Q: Which surface of the target does the binder cover? The target is a response regulator receiver protein from Noviherbaspirillum denitrificans, and the binder is a nanobody.

Target sequence: MARILIVEDNPANMKLAALVLSSAGHAVIQASTAREGIALALSERPELVLMDMQLPDMDGMEATRILKAAPETSGIPVIAVTASAMKGDKERVLEVCDHYIEKPISYKSLIAEIANITR

Starting nanobody: QVQLVETGGGLVQAGGSLRLSCAASGRTSGIGRMAWFRQAPGTEREFVALIFLSGDAYYADSVKGRFVISRDNDKNMAYLQMNSLKSEDTAIYYCGAVRLGGIVNLEYGSGFNYWGQGTQVTVSS

Here is the predicted structure of the unmutated complex.
Amino acid sequence: MARILIVEDNPANMKLAALVLSSAGHAVIQASTAREGIALALSERPELVLMDMQLPDMDGMEATRILKAAPETSGIPVIAVTASAMKGDKERVLEVCDHYIEKPISYKSLIAEIANITR
Amino acid sequence: QVQLVETGGGLVQAGGSLRLSCAASGRTSGIGRMAWFRQAPGTEREFVALIFLSGDAYYADSVKGRFVISRDNDKNMAYLQMNSLKSEDTAIYYCGAVRLGGIVNLEYGSGFNYWGQGTQVTVSS
Repeated sequence: MARILIVEDNPANMKLAALVLSSAGHAVIQASTAREGIALALSERPELVLMDMQLPDMDGMEATRILKAAPETSGIPVIAVTASAMKGDKERVLEVCDHYIEKPISYKSLIAEIANITR
Repeated sequence: QVQLVETGGGLVQAGGSLRLSCAASGRTSGIGRMAWFRQAPGTEREFVALIFLSGDAYYADSVKGRFVISRDNDKNMAYLQMNSLKSEDTAIYYCGAVRLGGIVNLEYGSGFNYWGQGTQVTVSS
């Protein structure tokens, strides 16, 4: 059981991710924009953030750096969710995120990774 | 505190293989990414390979296809299998680890919370 913030702008992706994680016994907090995600990370203090790298208001990598700059959220592990076509961003994800998952999401793999991180 | 200890270094002929091990001890439950760096005489420490807690790995271009990083989380071990070794691979190899949530810089190795003492790898022609 972990409190997980999902930052995802696509409603269908959010619905599926939230359902799968809540069925696995996690408490899910949902944000549809990077700014909403940052605000909820601060107020809700989740144990893990699942961050889509492409968001409507800002780059998910920039959102992650904002979380890492604030003392209240800097220690929260982040899993990056990336499109398969993202070039050049892999090195930056490796530096700031605890792992990444390529779209389309394998939810079996996601559940396993969350278990590894929240141990 | 976490201690990292590298083993497996030595002298090997060009074209040969060597396997390095990195044993983590202490409060290891919060360790996330682990990495290998190397430093040859007269050079800066350079990134070799990084492995996520999941086992997914990333390599420097200079070693891609020849080196394989792996880990055993139950044993708190990381490994570097080095194949097709070249004289240019001669260096002290260092194991590094970062706590979950941490930020690192791969160019300089800053942000890694723990480092081993290093193990010498020498490739003769």

A: It covers a patch made of helices, loops and a short stretch of strand. The target's Glu91, Leu94 and Glu95 lie on one helix, which leads through Cys97 and Asp98 to His99 on the strand. Lys68, Asn116 and Ile117 flank the site on other helices. Numbering runs sequentially along each chain, without an antibody scheme. All structures and effects on binding here are computed, not measured.

Q: Imagine the starting nanobody with only Arg33Phe, in CDR1. How does its affinity compare?

A: Its predicted affinity is far lower. Arg33 forms a salt bridge with the target's Asp98 and hydrogen bonds to the backbone of Leu94, Glu95 and Cys97. Phenylalanine can supply neither kind of interaction, and the variant has no reliable docked position. This suggests that the arginine anchors the interface.

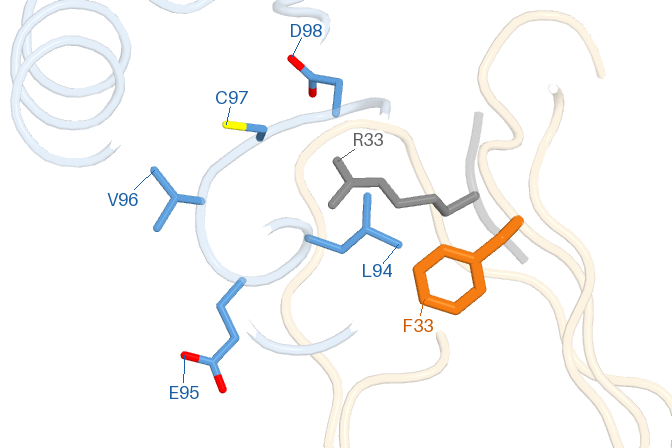
Arg33Phe beside target Leu94, Glu95, Cys97 and Asp98, with the old side chain gray, the new one orange and target residues blue. These views use one predicted model apiece and draw its polar contacts as dashes; the text counts only contacts that most of the models share.

Q: With Leu53His and Asp56Ser in CDR2, does the nanobody hold on as well as before?

A: No, it is predicted to hold less well. His53 keeps leucine's contact with the target's Asn116 and adds a hydrogen bond to Glu113. Asp56 rests against the target's His99, whereas the smaller Ser56 only grazes Tyr100. The new bond may not repay the lost packing, though the two effects cannot be separated.

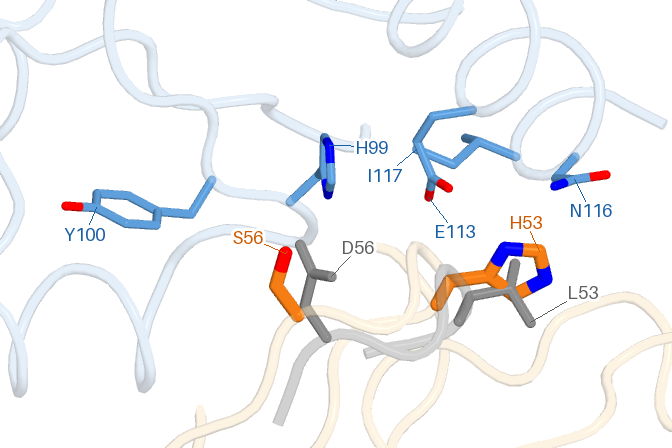
Leu53His and Asp56Ser near target His99, Tyr100, Glu113 and Asn116.

Q: Do Leu53Tyr and Asp56Thr, at the same positions, weaken or strengthen the grip?

A: They weaken the modelled grip. Tyr53 still lies against the target's Asn116 and reaches Arg119 with a hydrogen bond, but Thr56 hardly meets His99. The binder's Tyr58 also loses its hydrogen bond and packing with Glu91. Again, an added polar contact comes with losses elsewhere, so the starting design remains the current lead.

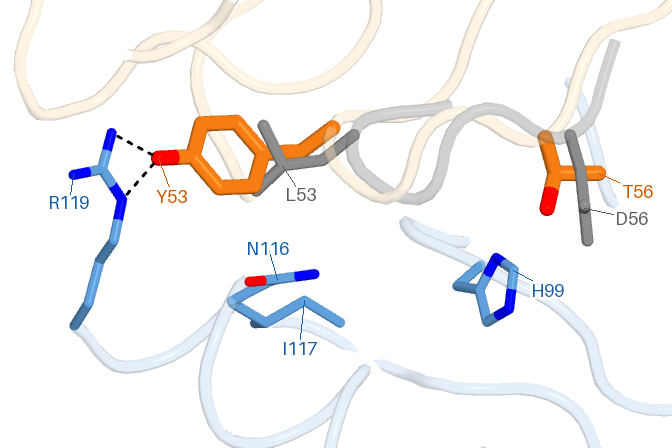
Leu53Tyr and Asp56Thr near target His99, Asn116 and Arg119.

Q: After Ile103Lys and Val104Pro in CDR3, how well does it bind?

A: Probably far less well, with no dependable complex predicted. In the current lead, Ile103 leans on the target's Lys68, while Val104 packs against Glu95 and pairs with it backbone to backbone. Lysine could repel Lys68, and proline lacks a backbone NH and restricts the loop's shape. Either could be responsible.

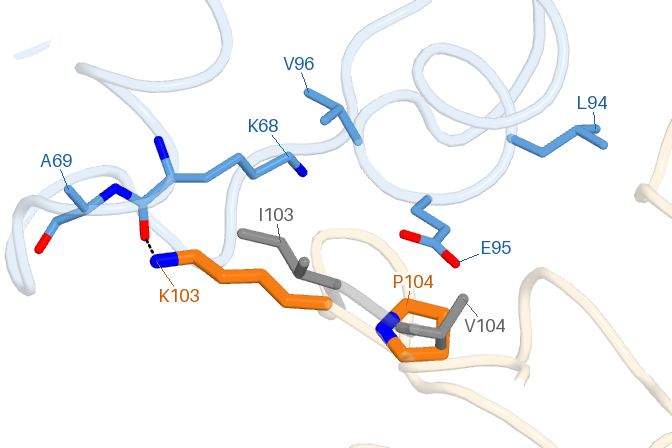
Ile103Lys and Val104Pro near target Lys68, Leu94 and Glu95.

Q: Take a candidate differing only by Ser54Arg in CDR2 and Gly102Asp in CDR3. Where does its affinity fall?

A: Far below the current lead's, by prediction. Ser54 sits against the target's His99 and hydrogen bonds to it, while Gly102 skims Glu95, Val96 and Asp98. The candidate finds no convincing placement. Arginine may be too large for the serine's spot, and aspartate would bring negative charge toward an already acidic patch.

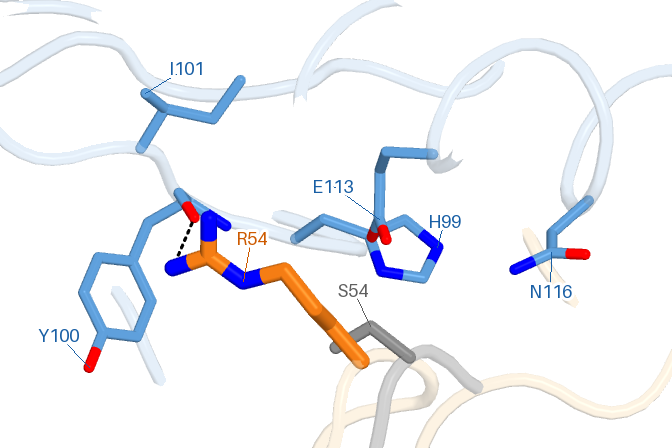
Ser54Arg near target His99, Tyr100 and Glu113.

Q: Does a candidate with just Val104Leu keep its hold?

A: No, the computed hold is much weaker. Valine's packing and backbone hydrogen bond with the target's Glu95 give way to an uncertain docking. Leucine could make the same backbone bond, so the contacts alone do not explain this. Valine's compact shape, branched close to the backbone, may help set the loop.

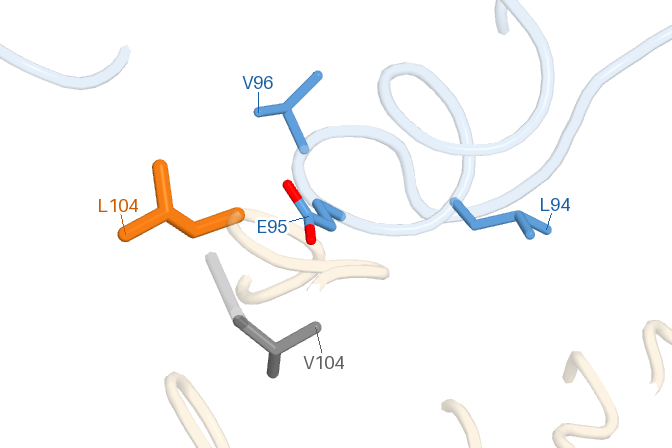
Val104Leu laid onto the earlier design's pose, beside target Leu94, Glu95 and Val96.

Q: Which way does Ile103Thr move the grip?

A: It strengthens the predicted grip, and this candidate becomes the current lead. Isoleucine packs against the target's Lys68, while threonine only brushes Lys68, Glu95 and Val96. No new bond accounts for the gain. A smaller, more polar residue may simply suit this charged edge, while keeping isoleucine's branching near the backbone.

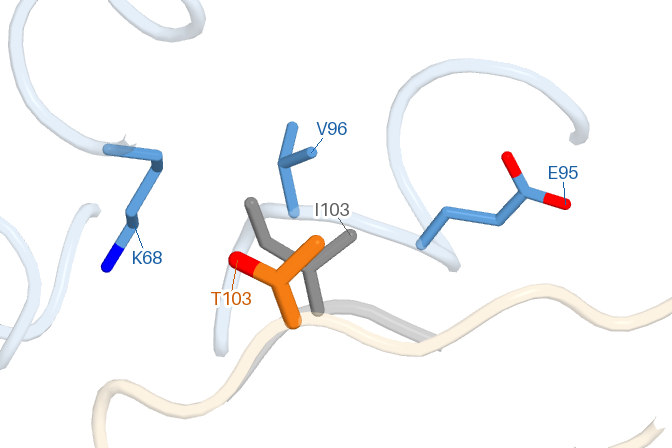
Ile103Thr beside target Lys68, Glu95 and Val96.

Q: How well does the new lead bind after Asp56Glu and Thr103Arg?

A: It is expected to bind far less well. Glu56 trades packing on the target's His99 for a hydrogen bond to Tyr100, and Arg103 settles against Val96, which threonine scarcely reaches. These contacts do not explain the drop. Positive charge near the target's Lys68 is one possibility, but the change at 56 could matter too.

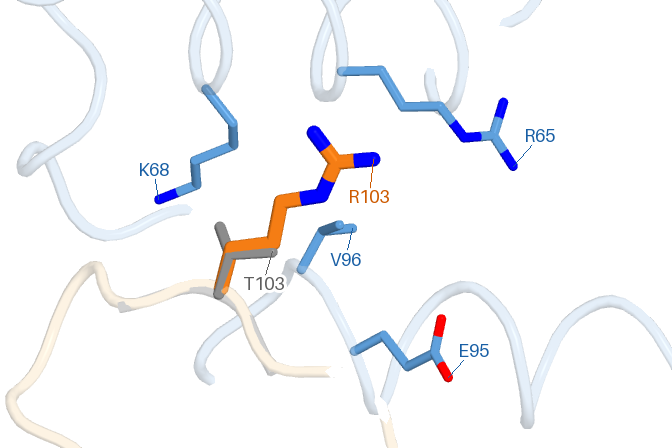
Thr103Arg near target Arg65, Lys68, Glu95 and Val96.

Q: Suppose the current lead takes Leu53Ile in CDR2 and Leu106Phe in CDR3. How does affinity compare?

A: The modelled affinity is much lower. Ile53 meets the target's Asn116 as leucine does. Phe106 packs on Leu94 and Glu95, but lacks the backbone hydrogen bond that Leu106 makes to Glu95. The ring may push the loop out of register, although the isoleucine could share the blame.

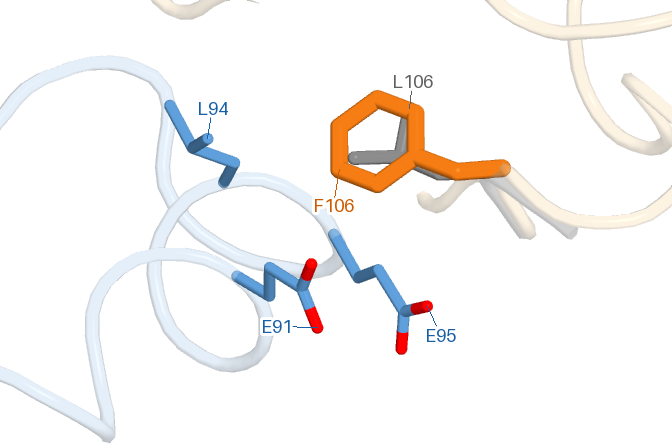
Leu106Phe beside target Glu91, Leu94 and Glu95.

Q: Does a candidate with Leu100Tyr and Gly101Gln in CDR3 hold on as well?

A: No, its predicted hold is far poorer. Leu100 touches the target's Asp98 and Ile117. The tyrosine leaves Ile117, lies against Pro77, Asp98 and His99, and hydrogen bonds to His99. Gln101 keeps glycine's backbone bonds to Lys68 and Asp98, adding bonds to Lys68 and the backbone of Gly75 and Ile76.

The binder's Thr103 also gains packing on Val96, but its Leu53 loses Asn116 and its Ser54 loses the bond to His99. The added bulk may shift the nanobody enough to loosen CDR2.

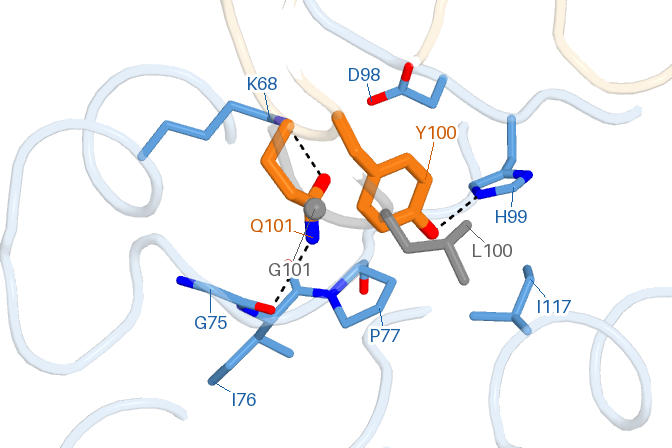
Leu100Tyr and Gly101Gln near target Lys68, Gly75, Ile76, Pro77, Asp98 and His99.

Q: Is the grip weaker or stronger with Leu100Ile and Asn105Ser, both in CDR3?

A: It is computed to be stronger, and both mutations enter the current lead. Ile100 keeps the target's Ile117 and exchanges Asp98 for Pro77, giving a hydrophobic side chain more nonpolar company. Ser105, like the asparagine, has only slight contact with Glu95. Better packing at 100 is a plausible cause, but neither mutation is tested alone.

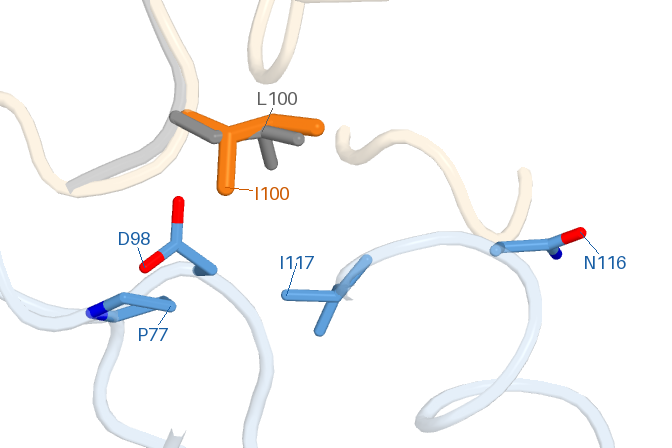
Leu100Ile near target Pro77, Asp98 and Ile117.

Q: What is binding like after Tyr58Lys in CDR2 and Leu106Val in CDR3?

A: It is predicted to be much weaker. Tyr58 spreads across the target's Lys90, Glu91 and Leu94, while Lys58 reaches only Leu94. Val106 keeps leucine's packing and backbone bond with Glu95 and adds Leu94. The binder's Leu50 and Ser54 gain packing on Leu94 and His99, respectively. Losing the broad aromatic cover over the helix may outweigh these gains, though valine's part is unresolved.

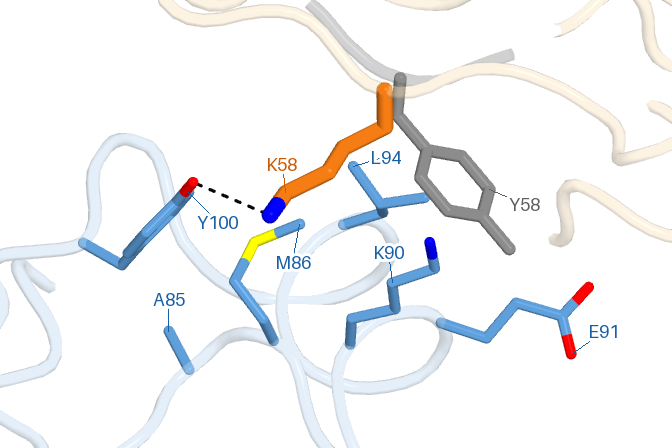
Tyr58Lys near target Lys90, Glu91 and Leu94.

Q: Picture the current lead with Phe52His alone, in CDR2. How does its affinity compare?

A: Its computed affinity is far lower. Phe52 packs against the target's Leu94, Asp98, His99 and Tyr100. Histidine loses Tyr100 but hydrogen bonds to His99 and the backbone of Asp98, and the binder's Thr103 gains packing on Val96. Burying a polar ring beside Leu94 may cost more in lost contact with water than those bonds return.

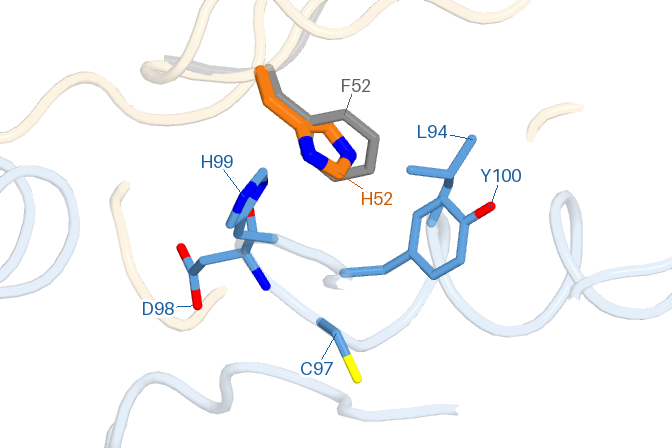
Phe52His beside target Leu94, Asp98, His99 and Tyr100.

Q: If Phe52His comes with Leu106Asn, does the candidate hold on as well as the current lead?

A: No, it is expected to hold far less well, and it has no trustworthy bound arrangement. Besides replacing the phenylalanine beside the target's Leu94, it puts a polar side chain where Leu106 packs on Glu95. The histidine alone still docks, so asparagine may add to the damage.

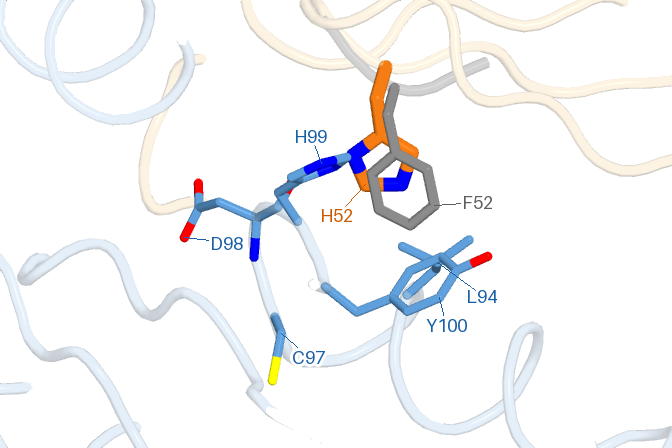
Phe52His near target Leu94, Cys97, Asp98, His99 and Tyr100.

Q: Do Arg33Asn in CDR1 and Gly101Tyr in CDR3 tighten or loosen the grip?

A: They loosen the predicted grip greatly, leaving the docking unresolved. Asparagine is neutral and probably too short to replace arginine's bonds to the target's Asp98 and nearby backbone. Tyrosine adds bulk where Gly101 comes close enough to bond to Lys68 and Asp98 through its backbone. Either change could unseat the nanobody.

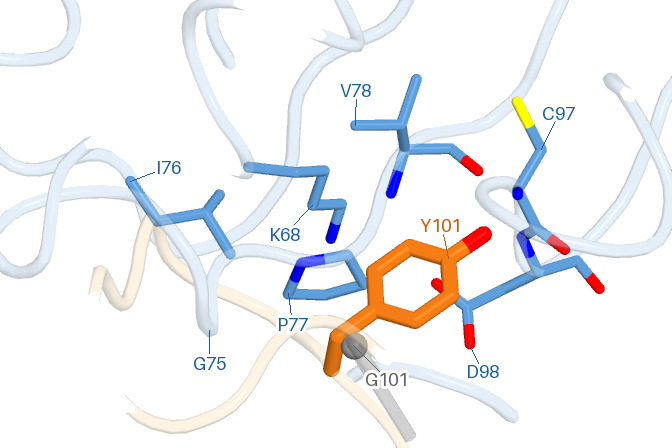
Gly101Tyr laid onto the earlier design's pose, near target Lys68, Pro77 and Asp98.

Q: After Ser29Phe in CDR1 and Phe52Leu in CDR2, how well does it bind?

A: Probably better, according to the prediction, and both mutations are kept. Neither residue at 29 makes lasting contact with the target. Leu52 retains only Leu94 from phenylalanine's contacts, the binder's Leu50 joins it there, and Ser54 loses its bond to the target's His99. The contacts do not clearly explain the gain. Leucine stays nonpolar, unlike histidine, and may fit more easily, but Phe29 could act indirectly through loop shape.

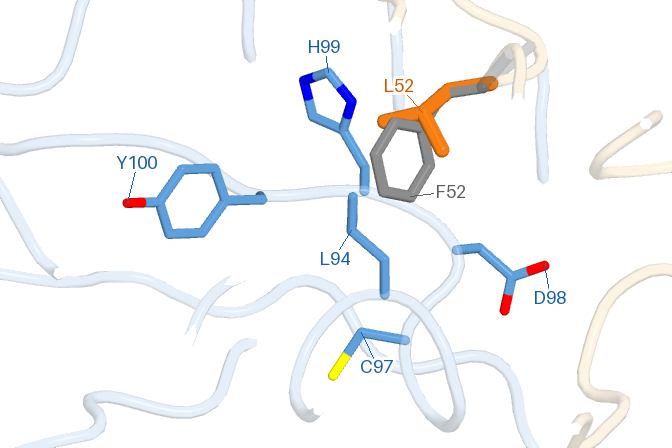
Phe52Leu near target Leu94, Asp98, His99 and Tyr100.

Q: Which design comes out best overall?

A: The one carrying Ser29Phe, Phe52Leu, Leu100Ile, Ile103Thr and Asn105Ser. It is predicted to bind far better than the start, with a confidently modelled interface.

Final nanobody: QVQLVETGGGLVQAGGSLRLSCAASGRTFGIGRMAWFRQAPGTEREFVALILLSGDAYYADSVKGRFVISRDNDKNMAYLQMNSLKSEDTAIYYCGAVRIGGTVSLEYGSGFNYWGQGTQVTVSS

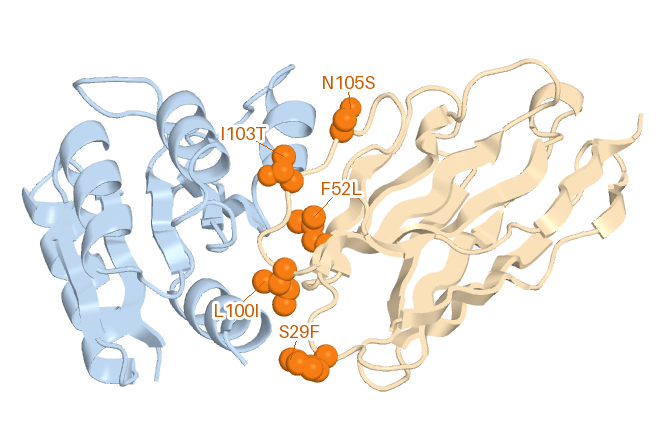
The whole final complex, with the target pale blue, the binder pale orange and side chains that differ from the start as orange spheres.

Q: What does this target want from a binder?

A: The predictions favor arginine at binder position 33, engaging the target's Asp98 and the backbone of Leu94, Glu95 and Cys97. They also favor a CDR3 that bonds through its backbone, with Gly101 meeting Lys68 and Asp98, and Val104 and Leu106 meeting Glu95. Around these, the binder's Leu50, Leu52 and Tyr58 cover the target's Leu94, Leu53 covers Asn116 and Ile117, and Ile100 sits against Pro77 and Ile117. At 103, small, polar threonine is preferred to isoleucine.

The predictions argue against replacing Arg33, putting histidine at 52 or lengthening Val104 to leucine. Less certainly, because these mutations come in pairs, they discourage bulk at 100, 101 and 106, charge at 102 and 103, and loss of the ring at 58. Extra hydrogen bonds repeatedly accompany weaker predicted binding here, so a snug fit that preserves the backbone bonds appears to count for more.